Designing a nanobody against a DUF1653 domain-containing protein

The target was a protein containing DUF1653, a domain of unknown function. Its site was a patch of strands and adjoining loops, with both nonpolar and charged side chains.

Target sequence: MSHDLPPLIETPPGLYRHYKGQLYEVVGTARHSESLEPMTLYRALYGEKGLWVRPAAMFNEDVVIEGIRQPRFARQPD

Starting nanobody: QVQLQESGGGLVQPGGSLRLSCAASGTTVGLNVFGWYRQAPGKERELVASIFVSGATRYAESVEGRFTISRDNVKNTLYLQMNSLKPEDTAMYYCRDRTLDSWGQGTQVTVSS

Co-folded model of the target and the binder:
């Protein structure tokens, strides 16, 4: 138990579209050093093109917009 | 206004090589996600290779090991080096700025004995 890290649930690197239409590049996934939670590392492809991180579960979840379920970030073809 | 101009296509024998170029204006090749696509007659347009802002590259299985996507930030130009060409590589080749969803006009590659 104390020696087991949770599996690192990776977000596949590549191009993603947020449900509001903006594009991002997922660079990789890291483990939060304190919580051990998988974190998706991604770059905005607009504006100053900042580098961002959020929980991988939140990155990969669906949202419901006007009654339609869709990915928060939809993976684009590689 | 984004403009993408492909060049470097032509007729080549099986096993030969070609280098395609895509000169860009109105966009910066090193700051956006770019790809090469191809379309053979009667077929759907398919993604062949991508280069991401990070510099990471991805390839369709049919071309991996034979094709190399690259960029030159000084010339603001995208390249596709195509080696060991096969007849099934015959297609119109297009570059695309995948961030701005802009396409070039295409350049024809014909691989025939």
């Amino acid at each position: 138990m104390s020696h087991d890290l949770p599996p690192l649930i990776e977000t596949p690197p590549g191009l993603y579209r947020h449900y509001k239409g903006q594009l991002y590049e997922v660079v990789g996934t890291a483990r939060h050093s304190e919580s051990l939670e998988p974190m998706t590392l991604y770059r905005a492809l607009y504006g100053e093109k900042g580098l961002w991180v959020r929980p991988a579960a939140m990155f990969n979840e669906d949202v419901v917009i006007e009654g339609i379920r869709q990915p928060r970030f939809a993976r684009q073809p590689d | 206004q984004v403009q993408l101009q492909e060049s470097g296509g032509g007729l080549v024998q099986p096993g030969g090589s070609l280098r395609l170029s895509c000169a860009a204006s109105g966009t910066t090749v090193g700051l956006n996600v770019f790809g090469w696509y191809r379309q053979a007659p009667g077929k759907e347009r398919e993604l062949v290779a991508s280069i991401f802002v990070s510099g990471a590259t991805r390839y369709a299985e049919s071309v991996e090991g034979r094709f190399t996507i690259s960029r030159d930030n000084v010339k603001n130009t995208l390249y596709l080096q195509m080696n060991s060409l096969k007849p099934e590589d015959t297609a119109m080749y297009y570059c695309r700025d995948r961030t701005l969803d802009s396409w070039g006009q295409g350049t024809q590659v014909t691989v025939s004995s």

Residues are numbered sequentially along each chain, without an antibody numbering scheme. Every structure and outcome described here was computed rather than measured.

In the starting model, the nanobody's CDR2 loop lay across target Pro13, Gly14, Leu15 and Glu25 and reached Arg43 and Asp78. CDR1 hydrogen-bonded to target Lys49, while CDR3 and the framework met the target's Pro77–Asp78 tail. Each step made changes to the template, meaning the best nanobody so far, and was judged against it.

The first step combined S54L and R58Y in CDR2 and was predicted to bind far more weakly. Ser54 had hydrogen-bonded to target Glu25 through both backbone and side chain. Arg58 had formed a salt bridge with target Asp78 and a hydrogen bond to the Pro13 backbone. Leucine lacks the hydroxyl and tyrosine the charge, so either could have been responsible. The variant could not be placed reliably on the target.

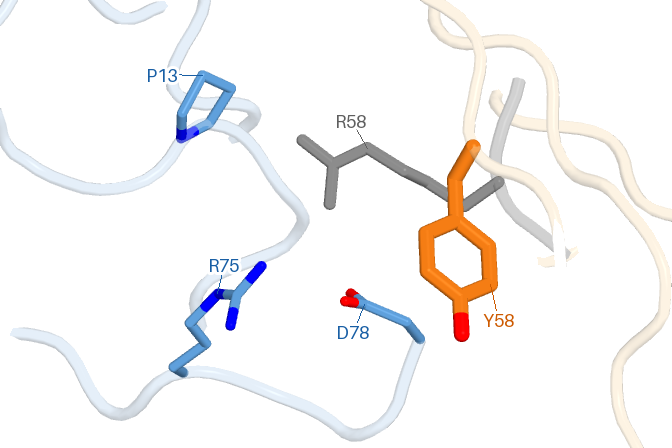
R58Y near target Pro13, Arg75 and Asp78, with the old side chain gray, the new one orange and target residues blue. Here and below, any dashes link polar atoms that lie close in one sampled model; the discussion ignores those that don't recur across predictions.

Next came R98L and T99V in CDR3, which were predicted to be advantageous. Leu98 kept the contact with target Leu15 but gave up arginine's hydrogen bond to the Pro77 backbone. Thr99 had only grazed target Leu23 and Leu45, whereas Val99 rested against Leu45, and binder Phe52 also gained contact with Asp78. Replacing a hydroxyl with a methyl plausibly suited the leucine surface, although neither change was tested alone. Both entered the template.

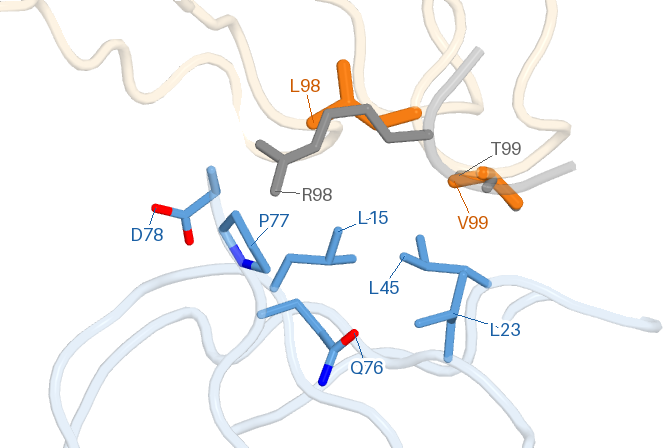
R98L and T99V beside target Leu15, Leu23, Leu45 and Pro77.

With F52R and V53N in CDR2, the nanobody was expected to be a much weaker binder. The Phe52 ring had covered target Gly14, Leu15, Glu25 and Asp78, while Val53 had leaned on Arg43 and bonded to Glu25 through its backbone. No dependable complex emerged, perhaps because polar groups replaced this nonpolar cover.

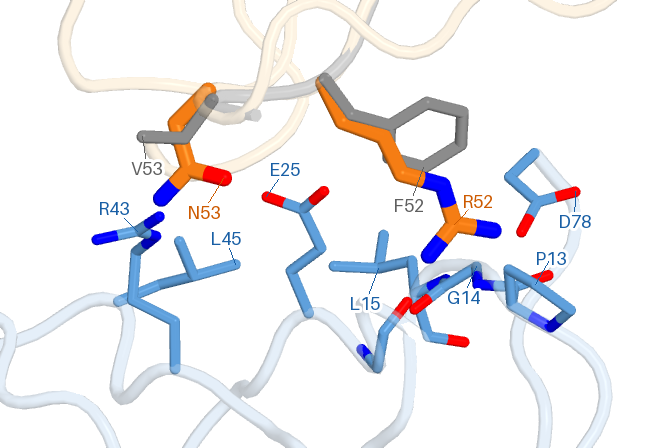
F52R and V53N laid onto the template's pose, near target Gly14, Leu15, Glu25 and Arg43.

Pairing S54D with V99F was predicted to be severely damaging, and left the binding position uncertain. Aspartate would put a negative charge beside target Glu25, where serine had donated a hydrogen bond. Phenylalanine might also have crowded target Leu45.

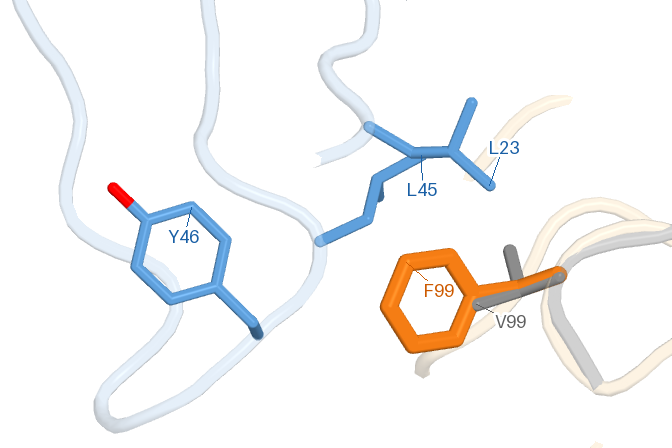
V99F laid onto the template's pose, near target Leu23, Leu45 and Tyr46.

The single CDR1 change L31M was predicted to bind more tightly. Both residues lay against target Lys49 and hydrogen-bonded to it through the backbone, so the contacts did not explain the gain. Flexible methionine may have fitted the lysine's hydrocarbon stem better. Met31 joined the template.

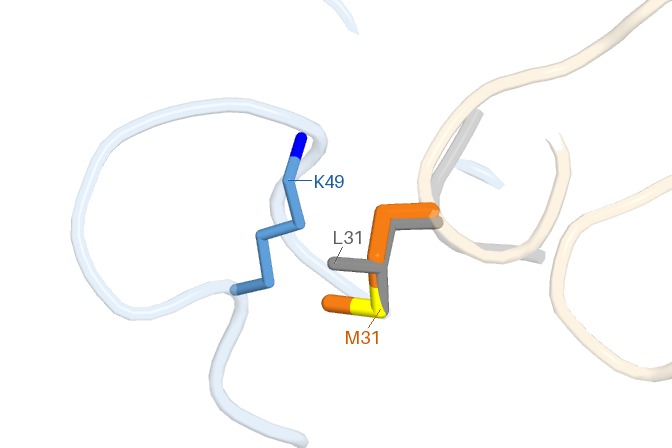
L31M beside target Lys49.

A step with N32I, V53F and R58H was predicted to bind far more weakly, and its placement was unresolved. Isoleucine could not reproduce the Asn32 side chain's hydrogen bonding near target Lys49, and phenylalanine added bulk by Arg43. Histidine, short and mostly neutral, was an unlikely partner for a salt bridge to target Asp78. Any of these could have mattered.

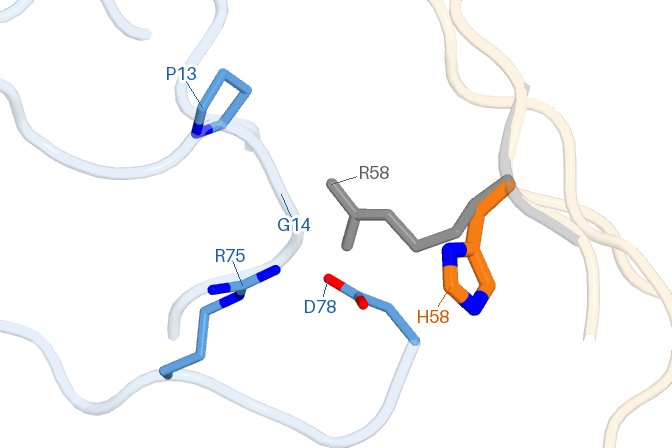
R58H laid onto the template's pose, near target Pro13, Arg75 and Asp78.

M31E together with R58N was expected to give a much weaker binder. Glu31 kept methionine's contacts with target Lys49. Asn58, however, only brushed target Asp78, losing the salt bridge and the bond to Pro13. That made position 58 the likelier cause.

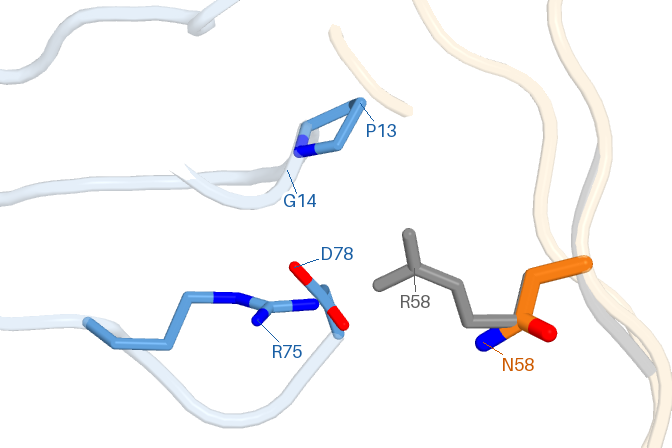
R58N near target Pro13, Arg75 and Asp78.

R58M alone was predicted to be severely damaging. Methionine is long but uncharged, and no convincing complex formed in the model. Arginine's pairing with target Asp78 and its bond to Pro13 apparently outweighed any repulsion from nearby target Arg75.

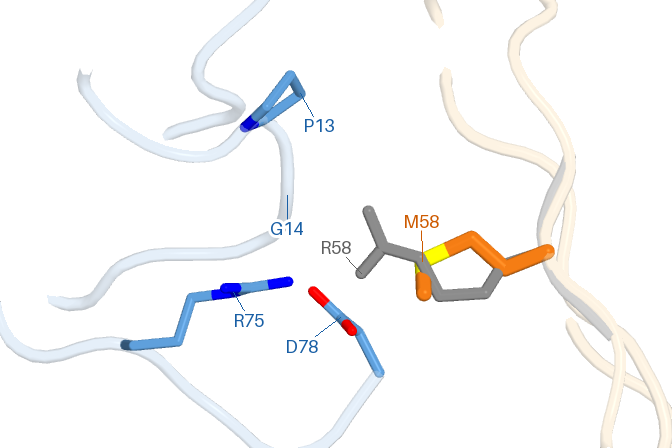
R58M laid onto the template's pose, near target Pro13, Arg75 and Asp78.

F52Y added just a hydroxyl and was predicted to bind far more weakly. Tyr52 stayed against target Gly14, Glu25 and Asp78 and formed hydrogen bonds to the Asp78 side chain and backbone, but lost contact with Leu15. The hydroxyl may have displaced the ring or been costly to strip of water. Extra hydrogen bonds did not guarantee a better interface.

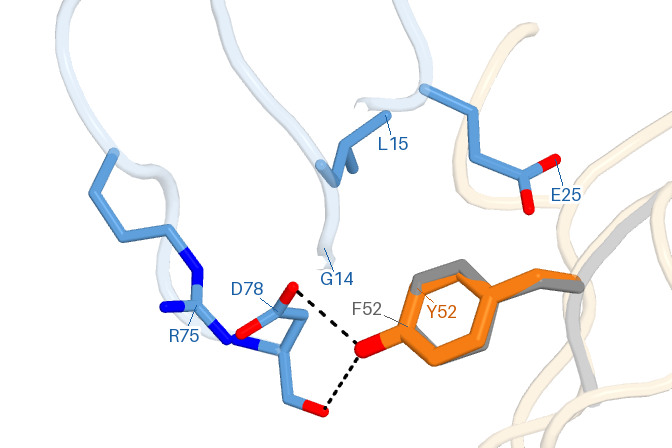
F52Y among target Gly14, Leu15, Glu25 and Asp78.

After V53I, the nanobody was expected to be a weaker binder. Ile53 retained the backbone bond to target Glu25 and the contact with Arg43, and also reached Leu45. Meanwhile binder Met31 no longer rested on target Lys49, suggesting that the extra carbon disturbed the neighboring loop's fit.

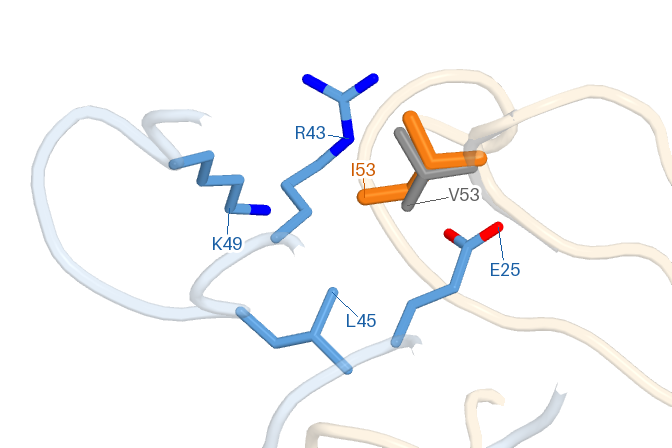
V53I near target Glu25, Arg43, Leu45 and Lys49.

Combining F52P and V53Y was predicted to be highly damaging, with no trustworthy binding arrangement. Proline removed the aromatic cover over target Gly14 and Leu15 and would constrain the loop. Tyrosine put a large ring by target Arg43, where even isoleucine had fared worse than valine.

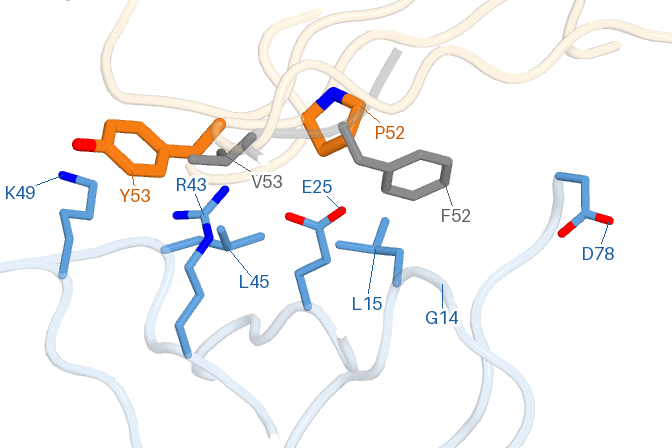
F52P and V53Y near target Gly14, Leu15, Glu25 and Arg43.

M31W and S50T were predicted to be tolerated, leaving binding about the same. Trp31 preserved the contacts with target Lys49, and Thr50 in CDR2 kept serine's hydrogen bond to the Asp78 backbone. Binder Val33 gained target Leu45 while Phe52 lost Leu15, so losing Leu15 probably did not fully explain the F52Y result. The template kept Met31 and Ser50.

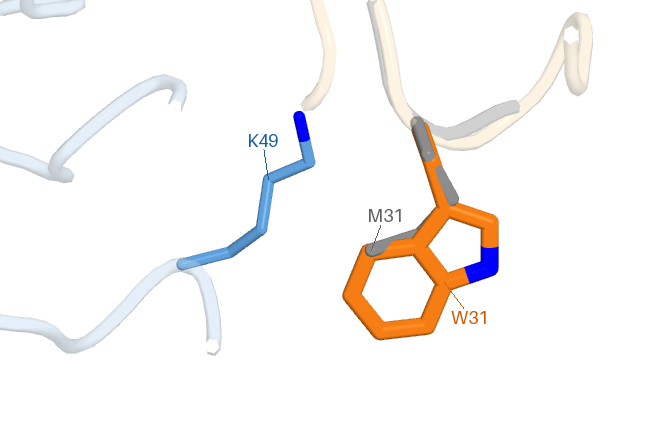
M31W beside target Lys49.

With F52G alone, the nanobody was predicted to bind far more weakly and had no well-defined position on the target. Glycine removed the whole side chain that had spanned target Gly14, Leu15, Glu25 and Asp78, and probably loosened the loop too.

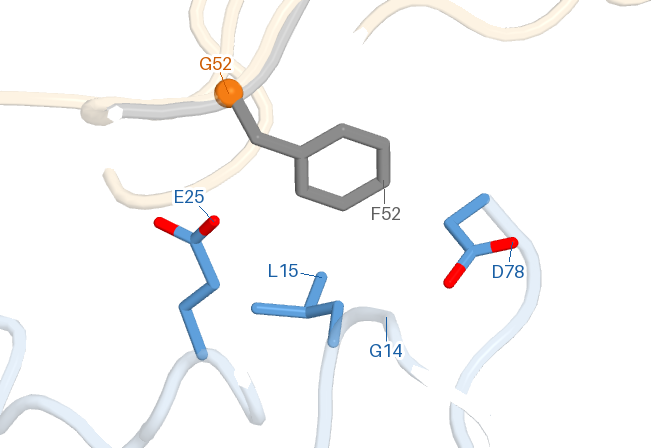
F52G laid onto the template's pose, near target Gly14, Leu15, Glu25 and Asp78.

The pair F52S and L98F was expected to make a much weaker binder, and the model could not settle on a complex. Serine offered little to replace the ring's coverage, while Phe98 brought more bulk to target Leu15. Losing Phe52 could have been enough, so this said little about position 98.

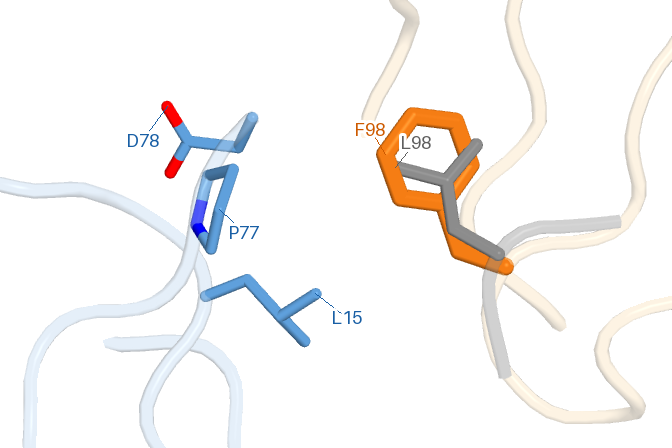
L98F laid onto the template's pose, near target Leu15, Pro77 and Asp78.

T57L, R58K and D101N together were predicted to be tolerated, with little difference in binding. Lys58 reproduced the salt bridge to target Asp78 and the hydrogen bond to the Pro13 backbone. Binder positions 57 and 101 had no persistent target contact before or after. This supported a need for a long, positive side chain at 58. The template was unchanged.

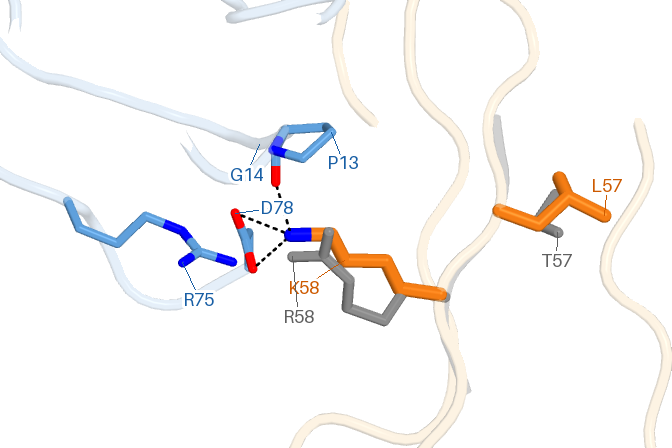
R58K and T57L, with target Pro13, Arg75 and Asp78.

The combination of F52I, S54D and V99A was predicted to bind far more weakly, without a credible docked structure. Isoleucine lacked the flat ring that had lain over target Gly14, aspartate again faced Glu25, and alanine offered less surface to Leu45. Their effects could not be separated.

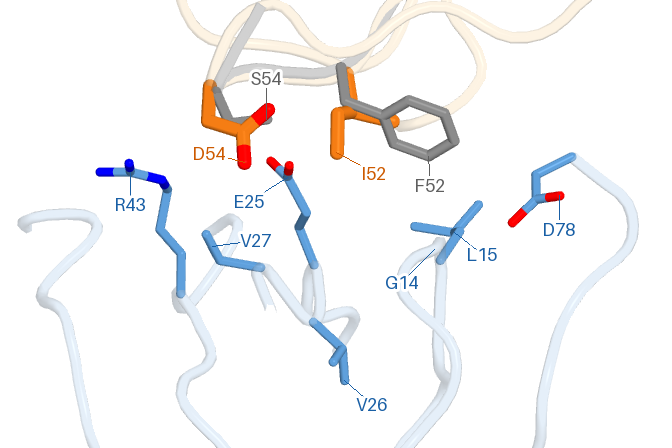
F52I and S54D laid onto the template's pose, near target Gly14, Leu15, Glu25 and Val27.

F52N by itself was predicted to be severely damaging and also left the placement unclear. A small polar amide presumably could not replace the broad nonpolar face that Phe52 had presented to target Gly14 and Leu15.

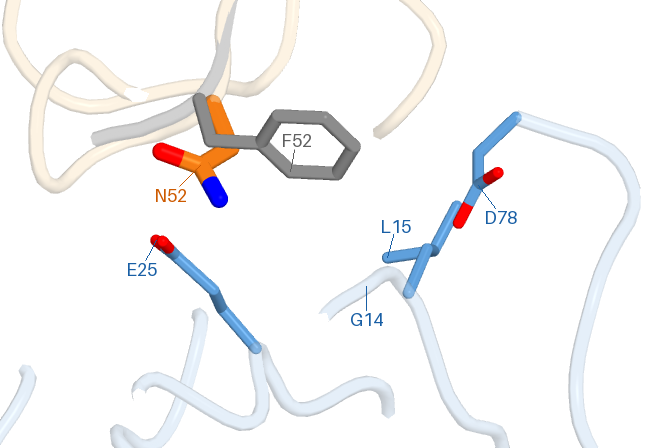
F52N laid onto the template's pose, near target Gly14, Leu15, Glu25 and Asp78.

A56Y, T57L and L98R together were predicted to bind more tightly. Ala56 had made no lasting contact, but Tyr56 lay against target Pro13, a natural partner for an aromatic ring. Leu57 still had no stable contact. The restored Arg98 kept target Leu15, regained the Pro77 backbone bond and formed a salt bridge with Asp78.

Elsewhere, binder Val33, Tyr37 and Ser54 gained contact with target Leu45, Asp78 and Val27 respectively, while binder Ser50 and Phe52 let go of Asp78. No single change could take the credit, and all three entered the template.

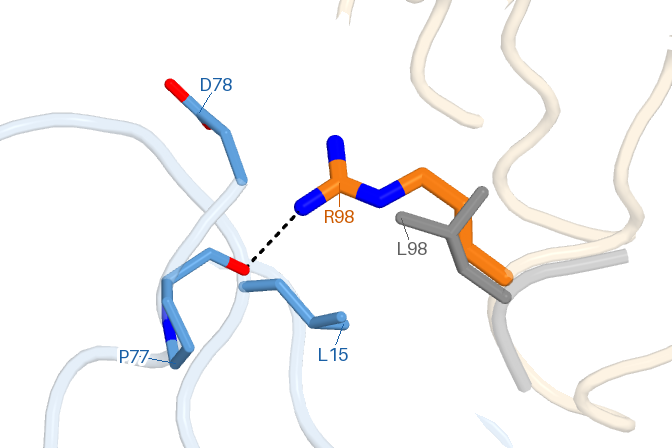
L98R beside target Leu15, Pro77 and Asp78.

With R98Y, the nanobody was expected to be a far weaker binder, and no reliable complex was found. Tyrosine could not maintain the salt bridge to target Asp78. Since uncharged leucine had served here earlier, the ring's bulk or shape near target Leu15 and Pro77 probably mattered as well.

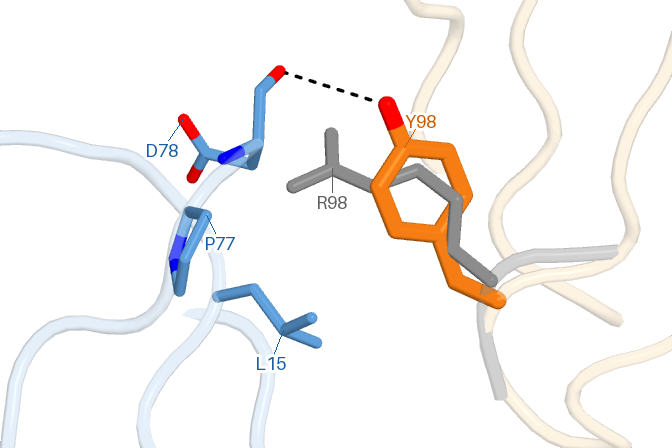
R98Y laid onto the template's pose, near target Leu15, Pro77 and Asp78.

The best design overall carried L31M, A56Y, T57L and T99V, with position 98 back to its original arginine. It was predicted to bind far more tightly than the starting nanobody, although its modelled interface was only moderately certain.

Final nanobody: QVQLQESGGGLVQPGGSLRLSCAASGTTVGMNVFGWYRQAPGKERELVASIFVSGYLRYAESVEGRFTISRDNVKNTLYLQMNSLKPEDTAMYYCRDRVLDSWGQGTQVTVSS

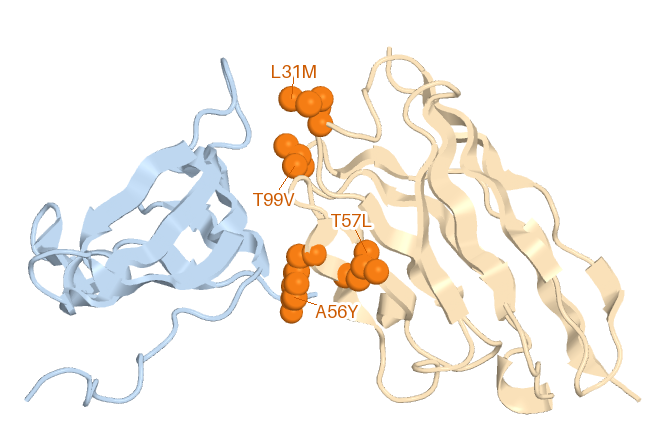
The final complex, with the target pale blue, the binder pale orange and side chains that differ from the start as orange spheres.

The predictions favored a binder anchored by CDR2. Position 52 needed phenylalanine over target Gly14, Leu15 and Glu25, and position 58 needed arginine or lysine for target Asp78. Compact Val53 suited the space by target Arg43, and Ser54 supplied a hydroxyl for Glu25, although serine was never replaced alone.

Around that core, the models favored methionine at 31, with Asn32 retained, against target Lys49. With less certainty about individual contributions, they also favored Tyr56 on target Pro13, Val99 on Leu45, and Arg98 reaching Leu15, Pro77 and Asp78. They argued against any tested replacement of Phe52, even tyrosine, against neutral residues at 58, against larger side chains at 53 and against aromatic rings at 98. A negative charge at 54, facing target Glu25, also looked best avoided.